Student: Which surface of the target does this minibinder cover?

Tutor: Mostly a helical face, along with neighboring strands and loops, on an Activator of Hsp90 ATPase homologue 1/2-like C-terminal domain-containing protein from Alphaproteobacteria. All structures and outcomes here are computed predictions, not measurements.

Student: The target sequence is: MDKAADTNYSVNESMWFATDLETAFSGWTQPDAITSWFGPPGYKAEVLELDLTPNGRWRFRMVPQAGAPSHHTGQYVEISRPDKLVFTWESEEDKHLTNGRDTLVTVTFTEETGGVRITILHECLPSVEAANALTYGWGRGITCFDDWLRRREE

The 63-residue binder starts as: SRREILLRSFKVFANWLYEELGDEEILEYIEEAEKADDEELEEVVDEFTEKYKNKGGLTPFPI

Backbone model:
């Protein structure tokens, strides 16, 4: 048996932002904010579903300049405004990233001198391939979120 | 820092993808990323993503 298939992989990314808790949390929960930052260059993000309640579903569409759109979906597990979001994550097209598992994302928002630290812990990933791809994806996402915060100050 | 996170996350995936594919061009992307300033780094990462987007689990997903 493949030893990698028996281990639980995770992504852990953390960054400090010059903002306040309510602004940071709203960036992850308001449709207009999500569509503004959740699409890396070359993509347009669309919020198709966002039921911000425990067990509520969320579904986002990513539309590239060329090629087919992709869809990301999940359910909220915990919503603790303004400190914490927990939700499941799946790609509808790239099923190998979750391999039939409910992967779990925990986003925490912590006040740190002059700003907020956001920590993303994405757990229950099925393989090193999935963990590496999502590490890269979250790393890019963090820069996009930072760009959104900067645009708000203009 | 934003650069540190982006460069680190890129190198994690790119090195792994190099080991999977054996594509020497990936090593060139890594070298370019390490030398790049902040704007150049984001361009290198975007170009890499576009070239390899359907390989090694790198998909046009949200991030």
């Amino acid at each position: 048996m493949d030893k990698a298939a028996d281990t639980n992989y995770s992504v852990n990314e953390s960054m400090w932002f010059a903002t306040d808790l309510e602004t940071a949390f709203s960036g992850w929960t308001q449709p207009d904010a999500i569509t503004s930052w959740f699409g890396p260059p070359g993509y347009k993000a669309e919020v198709l579903e966002l039921d911000l309640t425990p067990n509520g579903r969320w579904r986002f569409r990513m539309v590239p300049q060329a090629g087919a759109p992709s869809h990301h979906t999940g359910q909220y597990v915990e919503i603790s405004r303004p400190d914490k979001l927990v939700f499941t994550w799946e790609s509808e097209e790239d099923k190998h990233l979750t391999n039939g598992r409910d992967t779990l994302v925990t986003v925490t928002f912590t006040e740190e001198t002059g700003g907020v630290r956001i920590t993303i812990l994405h757990e229950c990933l099925p393989s090193v391939e999935a963990a590496n791809a999502l590490t890269y994806g979250w790393g890019r996402g963090i820069t996009c979120f930072d760009d959104w915060l900067r645009r708000r100050e203009e | 820092s934003r650069r540190e996170i982006l460069l680190r996350s890129f190198k994690v995936f790119a090195n792994w993808l190099y080991e999977e594919l054996g594509d020497e061009e990936i090593l060139e992307y890594i070298e370019e990323a390490e030398k790049a300033d902040d704007e150049e780094l984001e361009e290198v990462v975007d170009e890499f993503t576009e070239k390899y987007k359907n390989k090694g689990g790198l998909t046009p997903f949200p991030i």

How does it sit there?

Tutor: Binder helices 1 and 3 lie against the target helix bearing Y136, R140 and T143, while the binder's tail loop reaches toward target F38. We compare each mutant with the parent sequence, meaning the best design so far.

Student: What does L58->V/I63->Q do?

Tutor: The calculation is indifferent, so the parent sequence stays. Both edits are in the tail. Binder L58 rests on target Y136, whereas the shorter valine meets target A133. Binder I63 touches target F38, G137, W138 and R140, while the polar glutamine lies against target W28, F38 and F60. The tail seems able to trade partners at little cost.

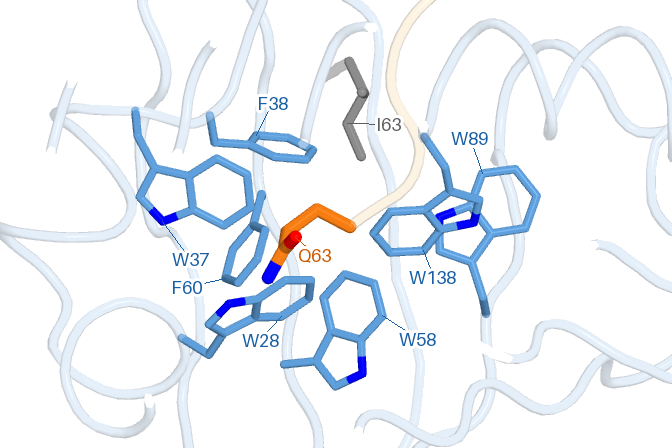
I63->Q near target W28, F38, F60 and W138, with the old binder laid onto the new pose, the old side chain gray, the new one orange and target residues blue. In every panel, a dashed line is a polar contact in that particular model; the text counts only contacts that most of the models share.

Student: And R2->F?

Tutor: It is strongly disfavored by the calculation. Binder R2, in helix 1, forms salt bridges with target D146 and D147, leans on target M15 and T143, and hydrogen-bonds to the latter's backbone. Phenylalanine offers neither charge nor a side-chain donor, which probably explains the loss, though the mutant has no reliable pose to inspect.

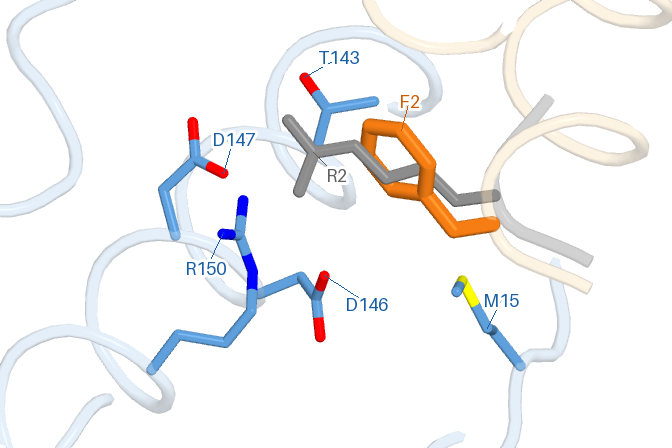
R2->F beside target M15, T143, D146, D147 and R150.

Student: How does F13->M/L58->R fare?

Tutor: About level with the parent sequence, and neither edit is kept. In helix 1, binder F13 covers target N132, A133 and Y136; methionine preserves the hydrophobic contact with A133 and Y136 but leaves N132. In the tail, the new arginine lies by target E93 and D94 instead of Y136, an acidic setting that brings the pair no evident gain.

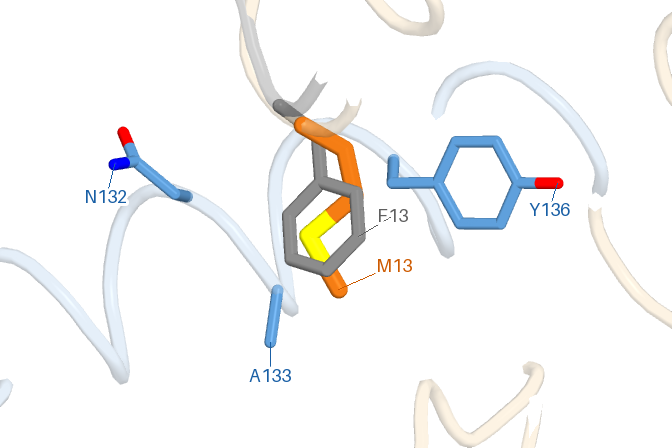
F13->M with target N132, A133 and Y136.

Student: What about L6->F?

Tutor: The calculation disfavors it. Binder L6, in helix 1, nestles against target R140 and T143. A rigid aromatic ring may be too bulky there, but the mutant cannot be placed with confidence, so that remains an inference.

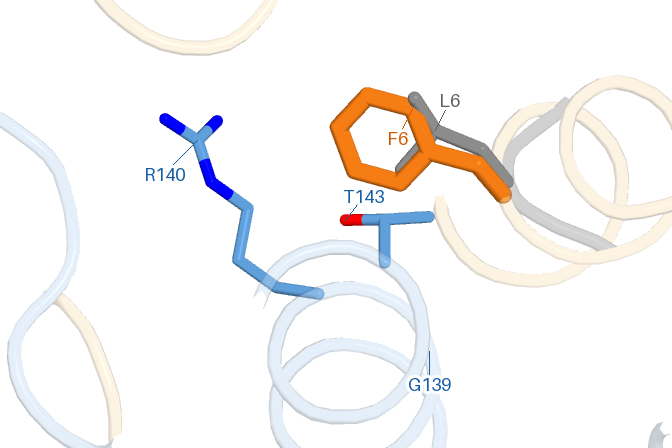
L6->F near target G139, R140 and T143.

Student: What happens with R2->K/I63->N?

Tutor: This pair is disfavored. Lysine keeps the salt bridge to target D147 but loses target D146, M15 and the hydrogen bond to T143, perhaps because it lacks arginine's broad, branched head. The tail asparagine touches target F38 and M62. Binder P62 gains target W89 and L134, while binder L6 slips off T143. Either edit could be responsible.

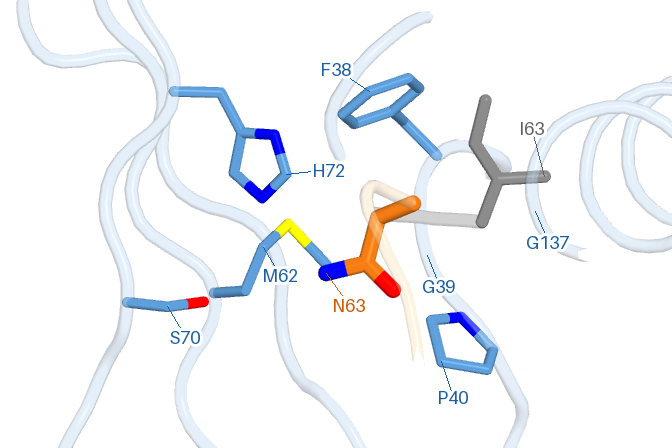
I63->N among target F38, P40, M62, H72 and G137.

Student: And F13->Y/D46->Q?

Tutor: It is favored by the calculation and becomes the parent sequence. Tyrosine retains the ring against target N132, A133 and Y136 and adds a hydroxyl, which may suit this partly polar patch. In helix 3, glutamine replaces the salt bridge to target R140 with a hydrogen bond, and also reaches target P41, bonding to its backbone. Binder T49 loses its hydrogen bond to R140. This comparison cannot divide the credit.

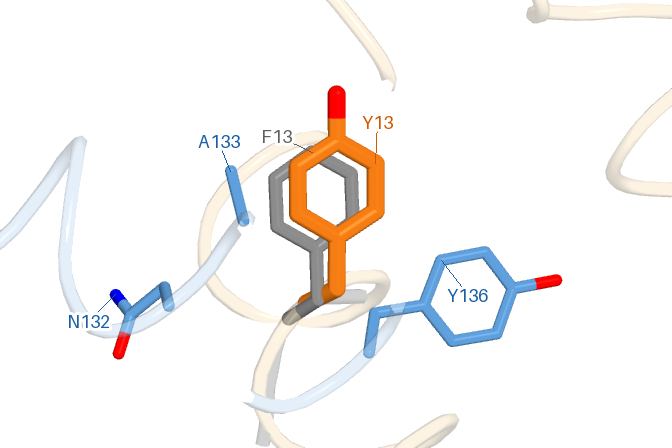
F13->Y against target N132, A133 and Y136.

Student: What comes of Y13->R/V45->I?

Tutor: The calculation heavily disfavors it. Arginine keeps only target Y136 from the tyrosine's patch. Binder V45, in helix 3, touches target Y136 and R140 and makes a backbone hydrogen bond to Y136, but isoleucine finds no lasting partner. The binder shifts: its I5 gains target G139, while its L6, S9 and F10 lose target R140, T135 and Y136, respectively. The pair appears to unsettle the central packing.

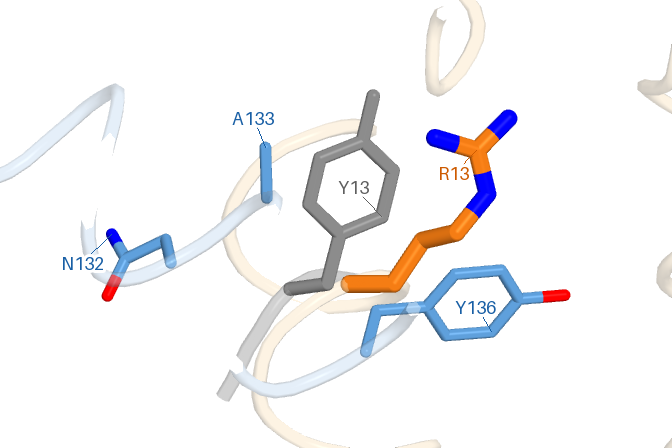
Y13->R beside target N132, A133 and Y136.

Student: How about V45->L alone?

Tutor: That edit is favored and joins the parent sequence. Leucine keeps the backbone hydrogen bond and packing with target Y136. Around it, binder F48 gains contact with Y136, binder T49 regains its bond to target R140, and binder L58 meets target H96. Binder E42 also moves away from the like-charged target D147. Leucine branches farther from the backbone than valine and may seat the helix better.

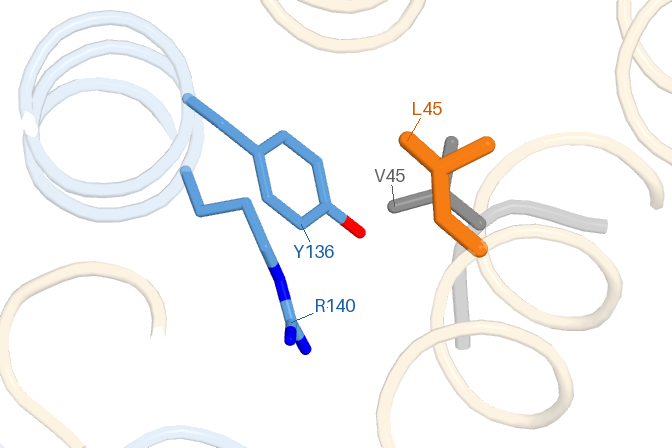
V45->L with target Y136 and R140.

Student: What does R8->M/F48->Y give?

Tutor: A strongly disfavored mutant, with no dependable pose. In the parent sequence, R8 in helix 1 pairs with target E13, and F48 in helix 3 rests on target Y136. Methionine removes the charge, and tyrosine adds a hydroxyl that may be hard to accommodate, but their effects are not separated here.

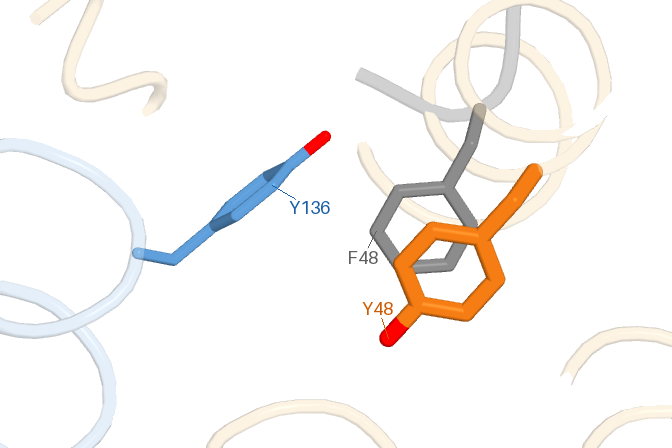
F48->Y next to target Y136.

Student: And L45->E?

Tutor: It is disfavored by a wide margin. Glutamate makes a salt bridge with target R140 but gives up leucine's packing and backbone hydrogen bond with target Y136. Helix 1 rearranges too: binder F10 leaves Y136, binder Y13 leaves target N132, and binder S9 moves from target T135 to Y136. The new charge pair apparently cannot replace the hydrophobic fit.

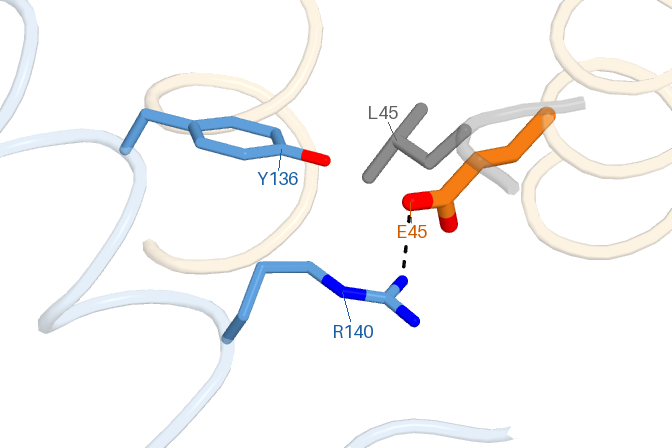
L45->E near target Y136 and R140.

Student: How does R2->K/F61->W compare?

Tutor: The calculation disfavors it. Lysine again lacks the salt bridge to target D146 and the hydrogen bond to target T143. In the tail, the larger ring exchanges target L134 for target F38, H72, W89 and W138. Binder F48 loses target Y136, and binder T59 its bond to target D94. Lysine is a suspect, given its earlier showing, but is not isolated.

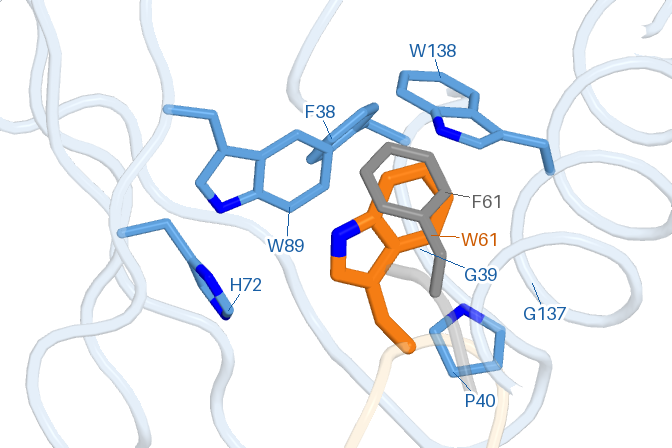
F61->W among target F38, H72, W89 and W138.

Student: What about L45->M?

Tutor: Methionine is disfavored, so leucine stays. It preserves the backbone hydrogen bond and packing with target Y136 and also touches target R140. However, binder F48 comes off Y136, and binder E42 again approaches target D147. This suggests that shape matters here as well as hydrophobicity.

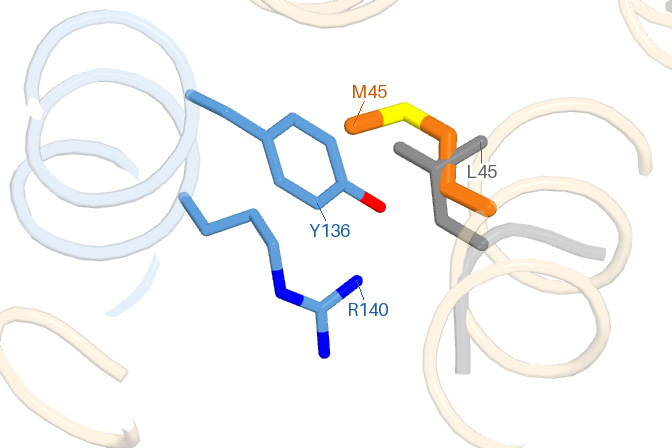
L45->M beside target Y136 and R140.

Student: And I63->L?

Tutor: It makes no appreciable difference and is not kept. In this parent sequence, the terminal isoleucine only grazes target H72, whereas leucine settles against target F38. A chain end with such changeable partners probably contributes little.

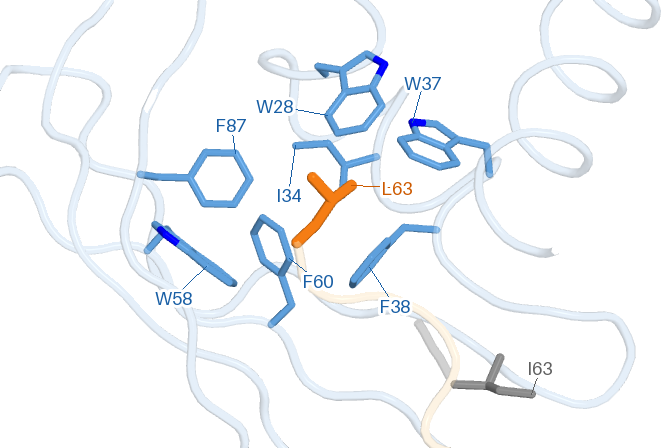
I63->L near target W28, W37, F38 and F60, with the old binder laid onto the new pose.

Student: What is the result of I5->V/Q46->D?

Tutor: The calculation favors it, and both edits enter the parent sequence. In helix 1, the smaller valine covers the same hydrophobic patch as isoleucine, target M15 and I142. Binder position 46 returns to aspartate, trading hydrogen bonds to target P41 and R140 for a salt bridge with R140. Binder T49 loses its bond to R140, and binder L58 leaves target H96 and E129. A neater fit or the restored charge could account for the gain.

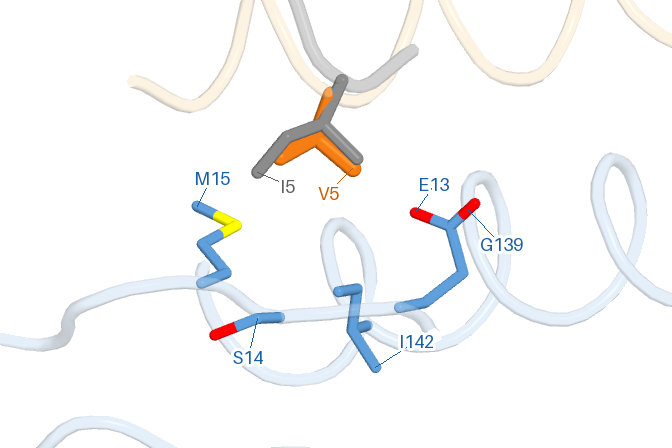
I5->V with target E13, S14, M15, G139 and I142.

Student: How does R8->N do?

Tutor: It comes out about even, leaving the parent sequence unchanged. The salt bridge to target E13 disappears, and the short, neutral asparagine finds no stable partner. That bridge therefore looks dispensable, which casts suspicion on F48->Y in the earlier pair, although methionine need not behave like asparagine.

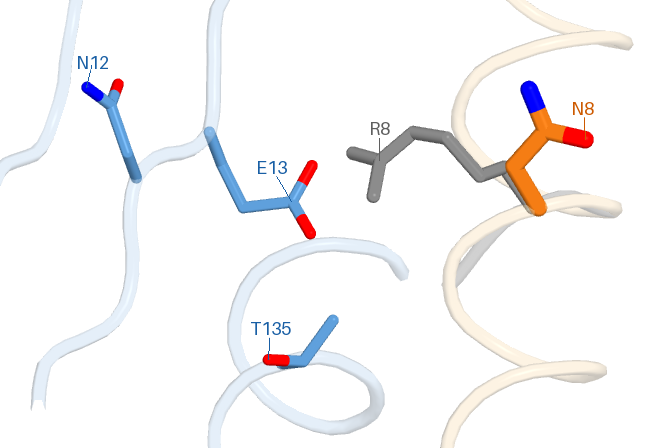
R8->N near target N12, E13 and T135.

Student: And F61->W by itself?

Tutor: It is neither favored nor disfavored, so phenylalanine stays. Both rings lie on target P40, and tryptophan adds target G141, while binder L58 picks up target H96, L97 and E129. The extra contacts bring no clear benefit. This also points toward R2->K as the liability when the two are combined, though the parent sequence differs.

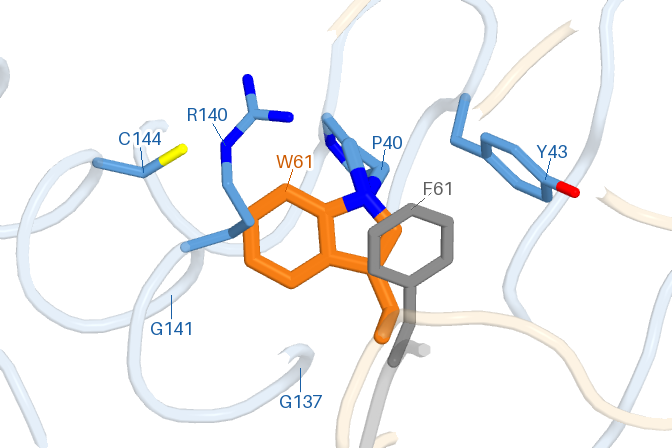
F61->W beside target P40, Y43, R140 and G141.

Student: Which design is best overall?

Tutor: The one carrying I5->V/F13->Y/V45->L, with binder D46 restored. The calculation strongly favors it over the start, and its predicted interface is confident. Its sequence is: SRREVLLRSFKVYANWLYEELGDEEILEYIEEAEKADDEELEEVLDEFTEKYKNKGGLTPFPI

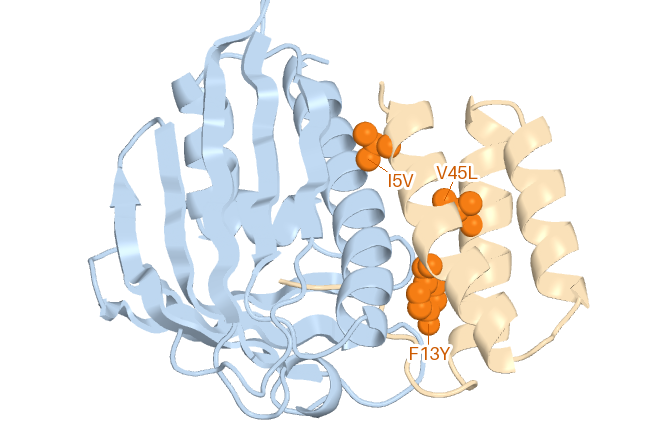
The whole final complex, with the target pale blue, the binder pale orange and side chains that differ from the start as orange spheres.

Student: So what does this target want from a binder?

Tutor: The predictions favor close hydrophobic packing around target Y136, supplied by binder F10, Y13, L45 and F48. Position 45 gives the clearest lesson: leucine is preferred to valine and methionine, and greatly to glutamate. Tyrosine at 13 and valine at 5, the latter against target M15 and I142, are favored only as members of pairs. Beside this core, the predictions favor complementary charges, with binder R2 facing target D146 and D147 and, less certainly, binder D46 facing target R140.

They argue against phenylalanine at binder positions 2 or 6 and glutamate at 45. Lysine at 2, arginine at 13, isoleucine at 45 and tyrosine at 48 are suspect, though each appears only alongside another edit. Binder position 8 and the tail tolerate some variation, but extra tail contacts alone bring no predicted gain.